The target is an Immunity 22 family protein from Gammaproteobacteria.

Target sequence: MIQCNSLTDLINLSIDKGDDLNCWIYTNISTWNNSPSSAKFFFIDEDEVYDMADDEVYETENGGYLPLTLRELDLYPWFESGTLVGVIENASITQAPGQNEVDRFIFAANYYREYDDFYDYPDTSA

Starting nanobody, numbered sequentially along the chain: QVQLVESGGGLVQVGGSLRLSCVVSGSISSLQEVGWYRQAPGKRREMVADIGSNDRIKYAGSVKGRFTISRDNAKKTSYLQMNNVKPEDTGVYYCRLMQSGEYWGQGTQVTVSS

Folding the sequences together gives this model.
């Protein structure tokens, strides 16, 4: 399991390793919706969770299982790691992003979650 | 919203075959990650098979070589082909969709009899 404590950490990790992680990213959806810059993100390998003992996991509201140590965080699946790389690439976001890139990331991630598709940025090359 | 409906469950003899289907409806363009899980009485729900958005397929060790998962994005449907079934395959089978959220069907009962 890998934890990112900021959007900058999340973006940097995703650019560096996101295509190789092959897992889902979990976050507190209320925090993401209301204050995305305060959100924390958890890359969780489900094979590891299903191999855990019954007393080391809890059942989420939706019927899945997560490590018991994370129960208080009220985590929900947010993005698959490879899909988030696609969002970052489509929005032309680079490592060590400035605030404008972070704001663009938030929009792009929310668009993908709503429409199951990447935002179509205008092509300015003539 | 997104809804998942399983079908194809029922009674099957040991060594027999059964095919489960899961139709996904709602505002989605394609299936990202689809899976099949099962639950025996008194046990937690366990993964049986899964297809990720990158088309990588995973199987539980207990079903590998006997079960086959597949997906048809045009029909928004996933399938579980169950061959050479065993008594330990008995349980409620649930389909799962992971796509900006986690969604589960209501389940379909599979009972393997000798």
């Amino acid at each position: 399991m890998i934890q990112c404590n900021s959007l900058t950490d999340l973006i940097n990790l995703s650019i560096d390793k996101g295509d190789d992680l092959n897992c889902w990213i979990y976050t507190n959806i209320s925090t993401w919706n209301n204050s995305p810059s305060s959100a924390k993100f958890f890359f969780i390998d489900e094979d590891e969770v299903y191999d855990m003992a019954d007393d080391e996991v809890y059942e989420t509201e939706n019927g899945g299982y997560l490590p018991l140590t994370l129960r208080e965080l009220d985590l929900y699946p947010w993005f698959e790691s490879g899909t988030l790389v696609g969002v970052i690439e489509n929005a032309s976001i680079t490592q060590a992003p400035g605030q404008n890139e972070v704001d663009r990331f938030i929009f792009a991630a929310n668009y993908y979650r709503e429409y199951d598709d990447f935002y179509d940025y205008p092509d300015t090359s003539a | 919203q997104v809804q998942l409906v399983e079908s194809g469950g029922g009674l099957v003899q040991v060594g027999g075959s059964l095919r489960l289907s899961c139709v996904v409806s709602g505002s989605i363009s394609s299936l990202q990650e689809v899976g099949w899980y099962r639950q025996a009485p008194g046990k937690r729900r366990e993964m049986v098979a899964d297809i990720g958005s990158n088309d990588r397929i995973k199987y539980a060790g207990s079903v590998k070589g006997r079960f086959t998962i597949s997906r048809d994005n045009a029909k928004k449907t996933s399938y579980l082909q169950m061959n050479n079934v065993k008594p330990e395959d008995t349980g409620v089978y649930y389909c799962r969709l992971m796509q900006s959220g986690e969604y589960w069907g209501q389940g379909t009962q599979v009972t393997v009899s000798s």

All structures and binding effects described here are computed predictions, not measurements.

## Mutant 1: position 33

Problem: What affinity change is expected from swapping binder glutamate 33 to glutamine?

Solution: None to speak of, so the starting design stays. In CDR1, Glu33 hydrogen bonds to the target's Trp24 and rests against it, but lies near the target's negative Glu46 and Glu80. Neutral Gln33 keeps the hydrogen bond, sheds the like charges and loses the packing. Gain and loss may cancel.

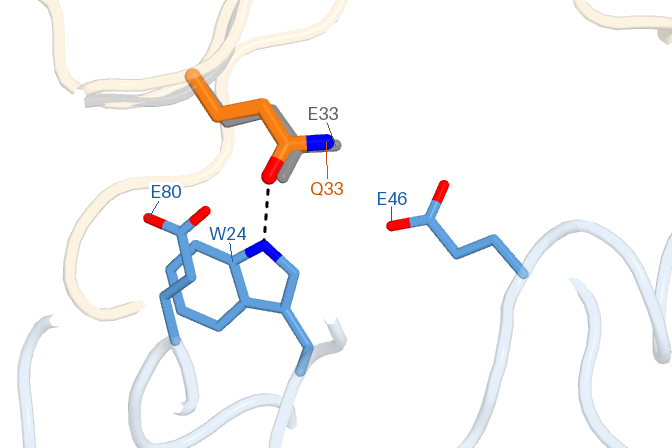
Glutamate 33 to glutamine near Trp24, Glu46 and Glu80, with the old side chain gray, the new one orange and target residues blue. These views use one predicted model apiece and draw its polar contacts as dashes; only those that persist from model to model count as bonds in the text.

## Mutant 2: positions 33 and 100

Problem: Are glutamate 33 to valine and serine 100 to threonine tolerated together without loss of predicted affinity?

Solution: No, the predicted loss is large. The mutant has no reliable docked position. Valine's side chain cannot make Glu33's hydrogen bond, while threonine adds a branch in CDR3, where Ser100 only grazes the target around Trp78 and Arg113. Either swap could be responsible.

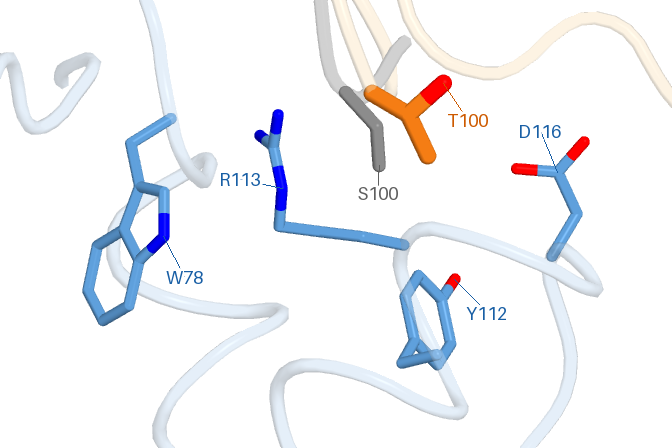
Serine 100 to threonine, laid onto the earlier design's pose, near the target's Trp78, Tyr112, Arg113 and Asp116.

## Mutant 3: position 102

Problem: Which way does predicted affinity move with glutamate 102 to lysine?

Solution: Sharply downward. Glu102, in CDR3, lies against the target's Pro77 and near its Glu46. Reversing the charge might seem to turn repulsion into attraction, yet the modelled complex becomes uncertain. Nearby charges alone are evidently a poor guide here.

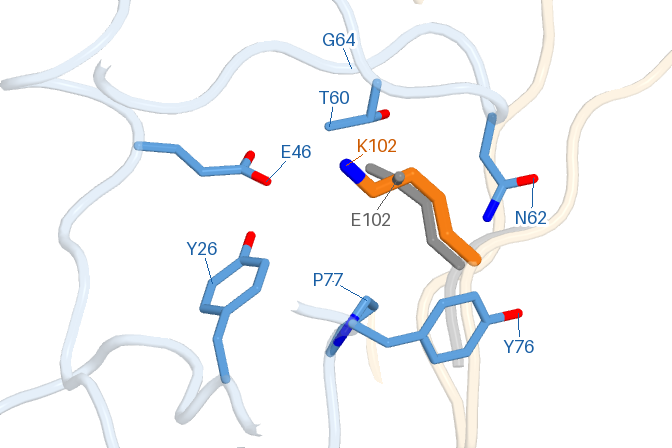
Glutamate 102 to lysine, with target residues including Glu46, Asn62 and Pro77.

## Mutant 4: position 53

Problem: Where does serine 53 to threonine stand against the best design so far in predicted binding?

Solution: Ahead, and the swap is carried forward. In CDR2, Ser53 hydrogen bonds to the target's Glu80, whereas Thr53 only brushes Glu80 and Thr83. The benefit may therefore be indirect: the binder's Glu46 now hydrogen bonds to and packs against the target's Tyr50, and the binder's Glu33 no longer sits close to Glu80.

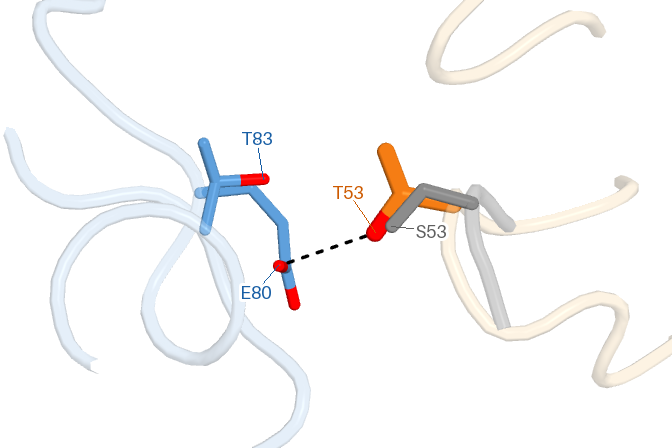
Serine 53 to threonine beside the target's Glu80 and Thr83.

## Mutant 5: positions 33 and 56

Problem: Would glutamate 33 to glycine with arginine 56 to histidine be worth keeping for binding?

Solution: No, predicted binding declines. Gly33 gives up both the hydrogen bond and the packing with the target's Trp24. In CDR2, His56 settles against the target's Asn22, which Arg56 hardly reaches, and binder Lys58 joins it there. The binder's Glu46 also loses its hydrogen bond to Tyr50. Leaving Trp24 is a plausible cost, though the pair prevents a firm attribution.

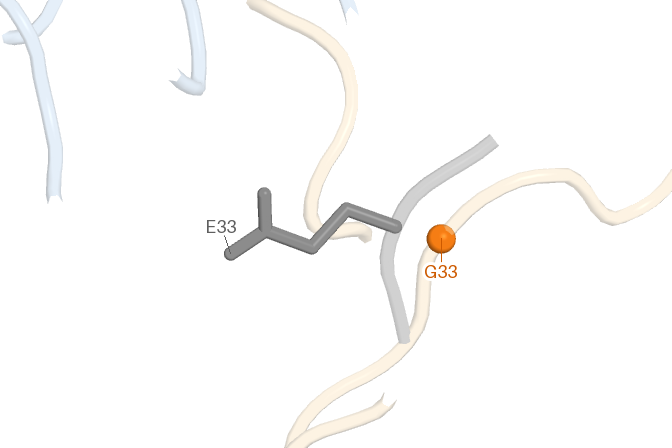
Glutamate 33 to glycine, with the old binder laid onto the new pose and no target residue close enough to draw.

## Mutant 6: positions 53 and 102

Problem: Is predicted binding stronger or weaker with threonine 53 to proline and glutamate 102 to glutamine?

Solution: Weaker. Pro53 packs against the target's Glu80. Gln102 hydrogen bonds to the backbone of the target's Asn62, which Glu102 only skims in the best design so far, and binder Gln32 gains a hydrogen bond to Thr83. These added contacts do not explain the decline. Proline may constrain CDR2, but its effect is not isolated.

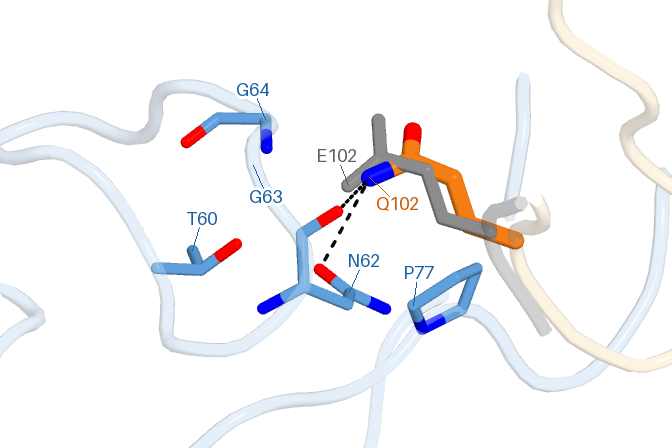
Glutamate 102 to glutamine near the target's Thr60, Asn62 and Pro77.

## Mutant 7: positions 99 and 100

Problem: What affinity change is expected from glutamine 99 to asparagine with serine 100 to glycine?

Solution: Essentially none, and neither swap is adopted here. Both CDR3 residues shrink and remain in slight contact with the target, 99 near Trp24 and Asp116, and 100 near Trp24, Pro77, Trp78 and Arg113. Binder Ser30 and Gln32 gain hydrogen bonds to Asp116, with no clear net benefit.

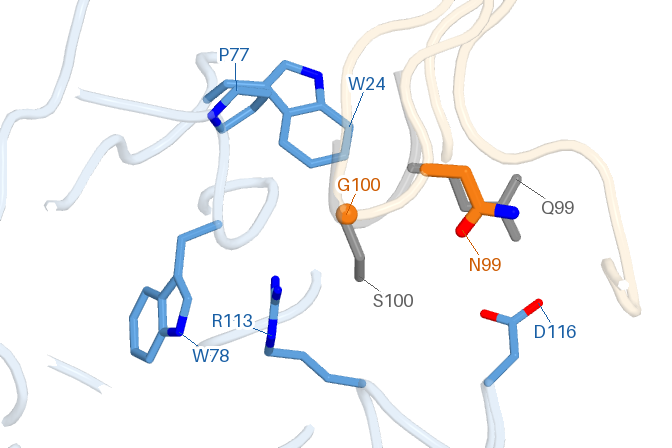
Glutamine 99 to asparagine and serine 100 to glycine, with target residues including Trp24, Arg113 and Asp116.

## Mutant 8: positions 58 and 98

Problem: Can the binder take lysine 58 to arginine and methionine 98 to glutamine without losing predicted affinity?

Solution: No, predicted affinity falls steeply. No trustworthy binding arrangement emerges. Lys58, in CDR2, forms a salt bridge with the target's Asp47, which arginine could in principle retain. Met98, in CDR3, lies against the target's Trp24 and Pro77, rings that should suit a nonpolar chain better than an amide. Gln98 is the likelier cause on chemical grounds alone.

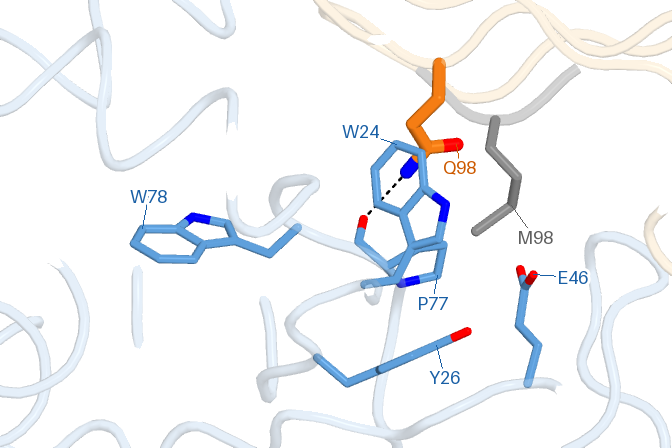
Methionine 98 to glutamine, with target residues including Trp24, Tyr26 and Pro77.

## Mutant 9: positions 29 and 96

Problem: In which direction do serine 29 to arginine and arginine 96 to tyrosine move predicted affinity?

Solution: Far downward. The binder's placement becomes unreliable. Ser29, in CDR1, has only glancing contact with the target's Tyr115 and Asp116, but Arg96, in CDR3, makes a salt bridge with the target's Glu46. Tyrosine cannot supply that positive charge, which may explain the loss, although Arg29 could contribute.

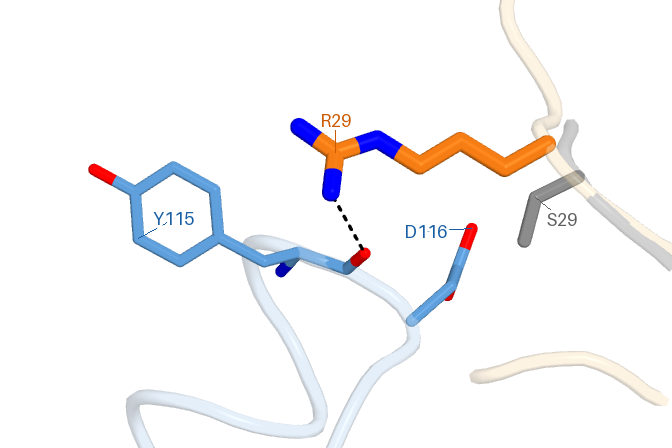
Serine 29 to arginine beside the target's Tyr115 and Asp116.

## Mutant 10: position 102

Problem: How does glutamate 102 to leucine compare with the best design so far in predicted binding?

Solution: It falls behind. Nonpolar Leu102 packs against the target's Asn62, where Glu102 makes little contact. Binder Ser29 gains a hydrogen bond to the Asp116 backbone and Arg56 meets Asn22, but Glu33 again approaches the target's negative Glu80. That repulsion may offset the new contacts.

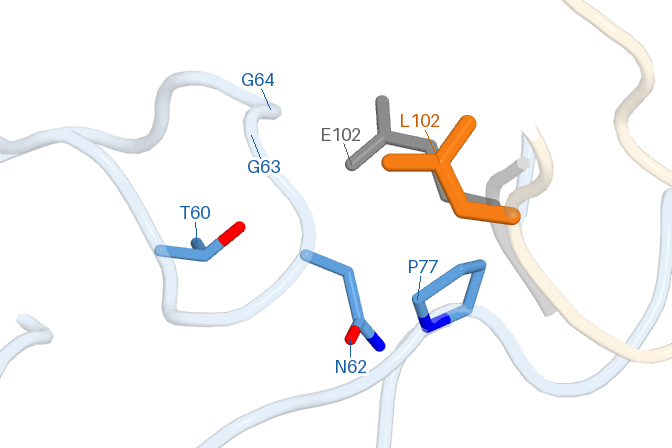
Glutamate 102 to leucine near the target's Thr60, Asn62 and Pro77.

## Mutant 11: position 102

Problem: Is glutamate 102 to asparagine worth adopting for binding?

Solution: No, predicted binding declines greatly. With this shorter, neutral side chain, the complex cannot be modelled with confidence. Glu102's light contacts with the target's Thr60, Asn62, Gly64 and Pro77 do not explain so large an effect. Since every mutant replacing it so far fares worse, glutamate may help shape or position CDR3.

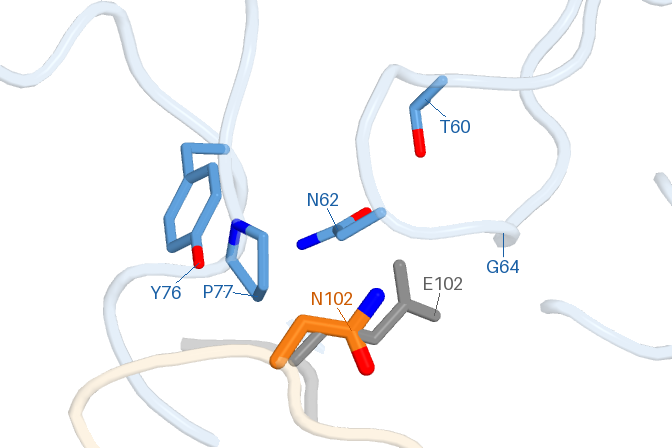
Glutamate 102 to asparagine, with target residues including Asn62, Tyr76 and Pro77.

## Mutant 12: positions 30 and 99

Problem: With serine 30 to arginine and glutamine 99 to asparagine, is predicted binding stronger or weaker?

Solution: Stronger, and both swaps are carried forward. In CDR1, Ser30 has no consistent target contact, while Arg30 hydrogen bonds to the backbone of the target's Asp116. A long, positive side chain plausibly suits this acidic region. Asn99, like Gln99, just grazes Trp24 and Asp116, and the binder's Glu46 loses its contacts with Tyr50. The contacts point toward Arg30, but neither swap is tested alone.

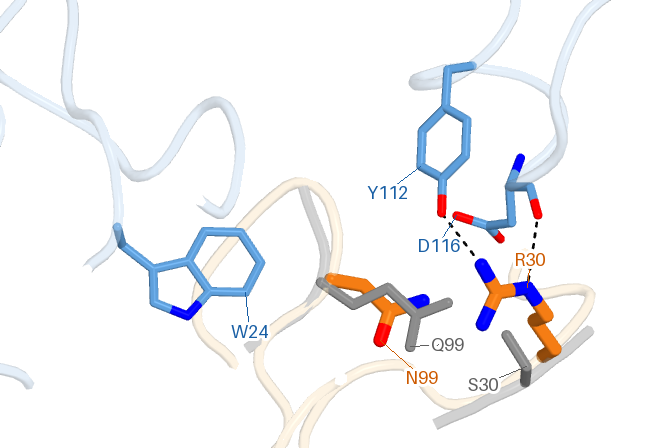
Serine 30 to arginine and glutamine 99 to asparagine near the target's Trp24, Tyr112 and Asp116.

## Mutant 13: position 29

Problem: What is the expected affinity change for serine 29 to tyrosine?

Solution: An increase, so Tyr29 joins the best design so far. Before the swap, Ser29 hydrogen bonds to the backbone of the target's Tyr115. Tyr29 trades that bond for packing against Tyr115 and Asp116, and retains the hydrogen bond from its own backbone to Asp116. The backbone of binder Arg30 now bonds to Asp116 too. The broad ring probably covers this surface better than serine can.

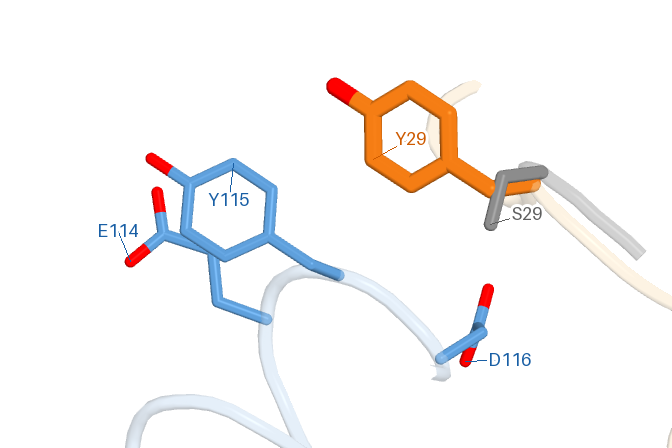
Serine 29 to tyrosine beside the target's Glu114, Tyr115 and Asp116.

## Mutant 14: position 98

Problem: Is methionine 98 to asparagine tolerated without loss of predicted affinity?

Solution: No, much of the predicted affinity is lost. The model finds no dependable fit. Short, polar asparagine is a poor substitute for methionine against the target's Trp24 and Pro77. This single swap agrees with mutant 8 and suggests that the site needs nonpolar packing.

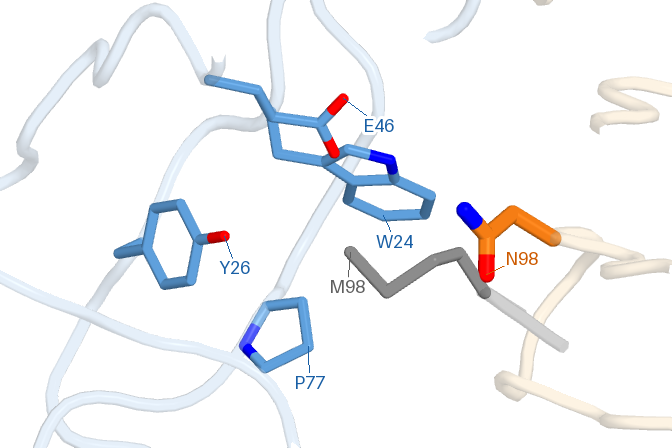
Methionine 98 to asparagine, with target residues including Trp24, Tyr26 and Pro77.

## Mutant 15: position 28

Problem: Where does isoleucine 28 to tyrosine send predicted affinity?

Solution: Downward. In CDR1, Ile28 lightly touches the target's Asp116, and Tyr28 makes no lasting target contact. So small a change in contacts hardly explains the result. Isoleucine may support the loop that presents binder Tyr29 and Arg30.

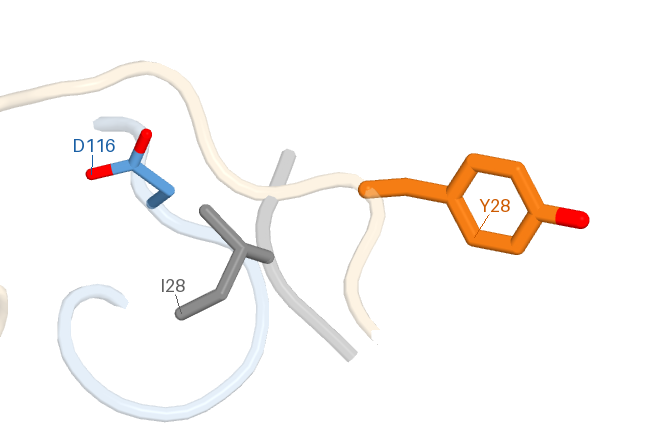
Isoleucine 28 to tyrosine near the target's Asp116.

## Mutant 16: position 101

Problem: Where does glycine 101 to phenylalanine rank against the best design so far in predicted binding?

Solution: Far behind. In CDR3, the backbone of Gly101 hydrogen bonds to that of the target's Pro77. Phe101 loses this bond and scarcely touches Asn62 or Pro77. Binder Gln32, Ser100 and Glu102 gain contacts, but Arg45 loses its salt bridge to Glu59 and its packing on Gly63, and Arg30 loses its backbone's bond to Asp116. The bulky ring probably prevents the close approach that glycine allows.

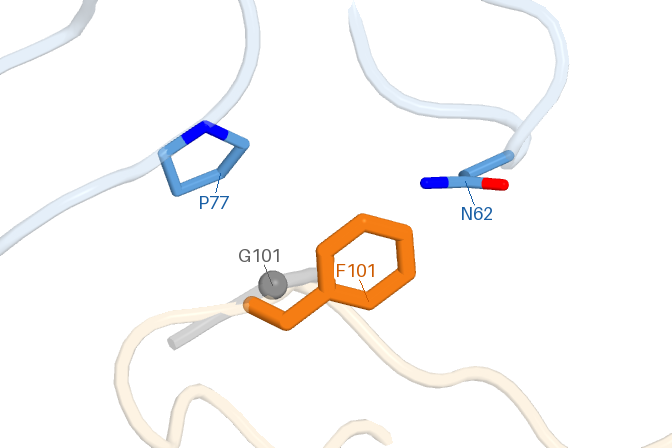
Glycine 101 to phenylalanine near the target's Asn62 and Pro77.

## What the target wants

The best design overall is mutant 13, which carries Tyr29, Arg30, Thr53 and Asn99. It is predicted to bind far better than the starting design, with a confidently modelled interface.

Final sequence: QVQLVESGGGLVQVGGSLRLSCVVSGSIYRLQEVGWYRQAPGKRREMVADIGTNDRIKYAGSVKGRFTISRDNAKKTSYLQMNNVKPEDTGVYYCRLMNSGEYWGQGTQVTVSS

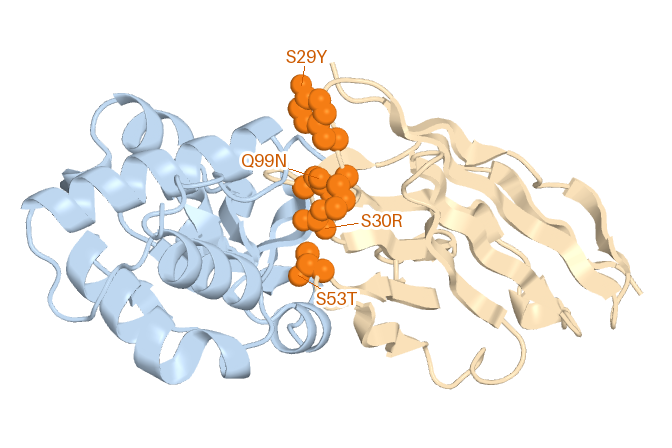
The final complex, with the target pale blue, the binder pale orange and side chains that differ from the start as orange spheres.

At the target's Trp24 and Pro77, the predictions favor nonpolar methionine at binder position 98, glycine at 101 for a close backbone approach, and a hydrogen-bonding glutamate or glutamine at 33. Around the target's Tyr112, Tyr115 and Asp116, they favor an aromatic ring at 29 and hydrogen-bond donors alongside it: Arg30, Gln32 and Asn99 all bond to Asp116 in the final model. Threonine is preferred at 53, where it ultimately both packs against and hydrogen bonds to the target's Glu80.

The target's acidic residues also pair with binder arginines: Asp54 with Arg44, Glu59 with Arg45, and Glu46 with Arg96. Framework residues Arg44, Arg45 and Trp104 add packing and hydrogen bonds to the target's backbone, though no swap tests them.

The predictions argue against polar amides at 98, a bulky ring at 28 or 101, and replacing Glu102, despite the like charge nearby. Paired swaps also urge caution about removing Arg96, putting valine or glycine at 33, or putting proline at 53.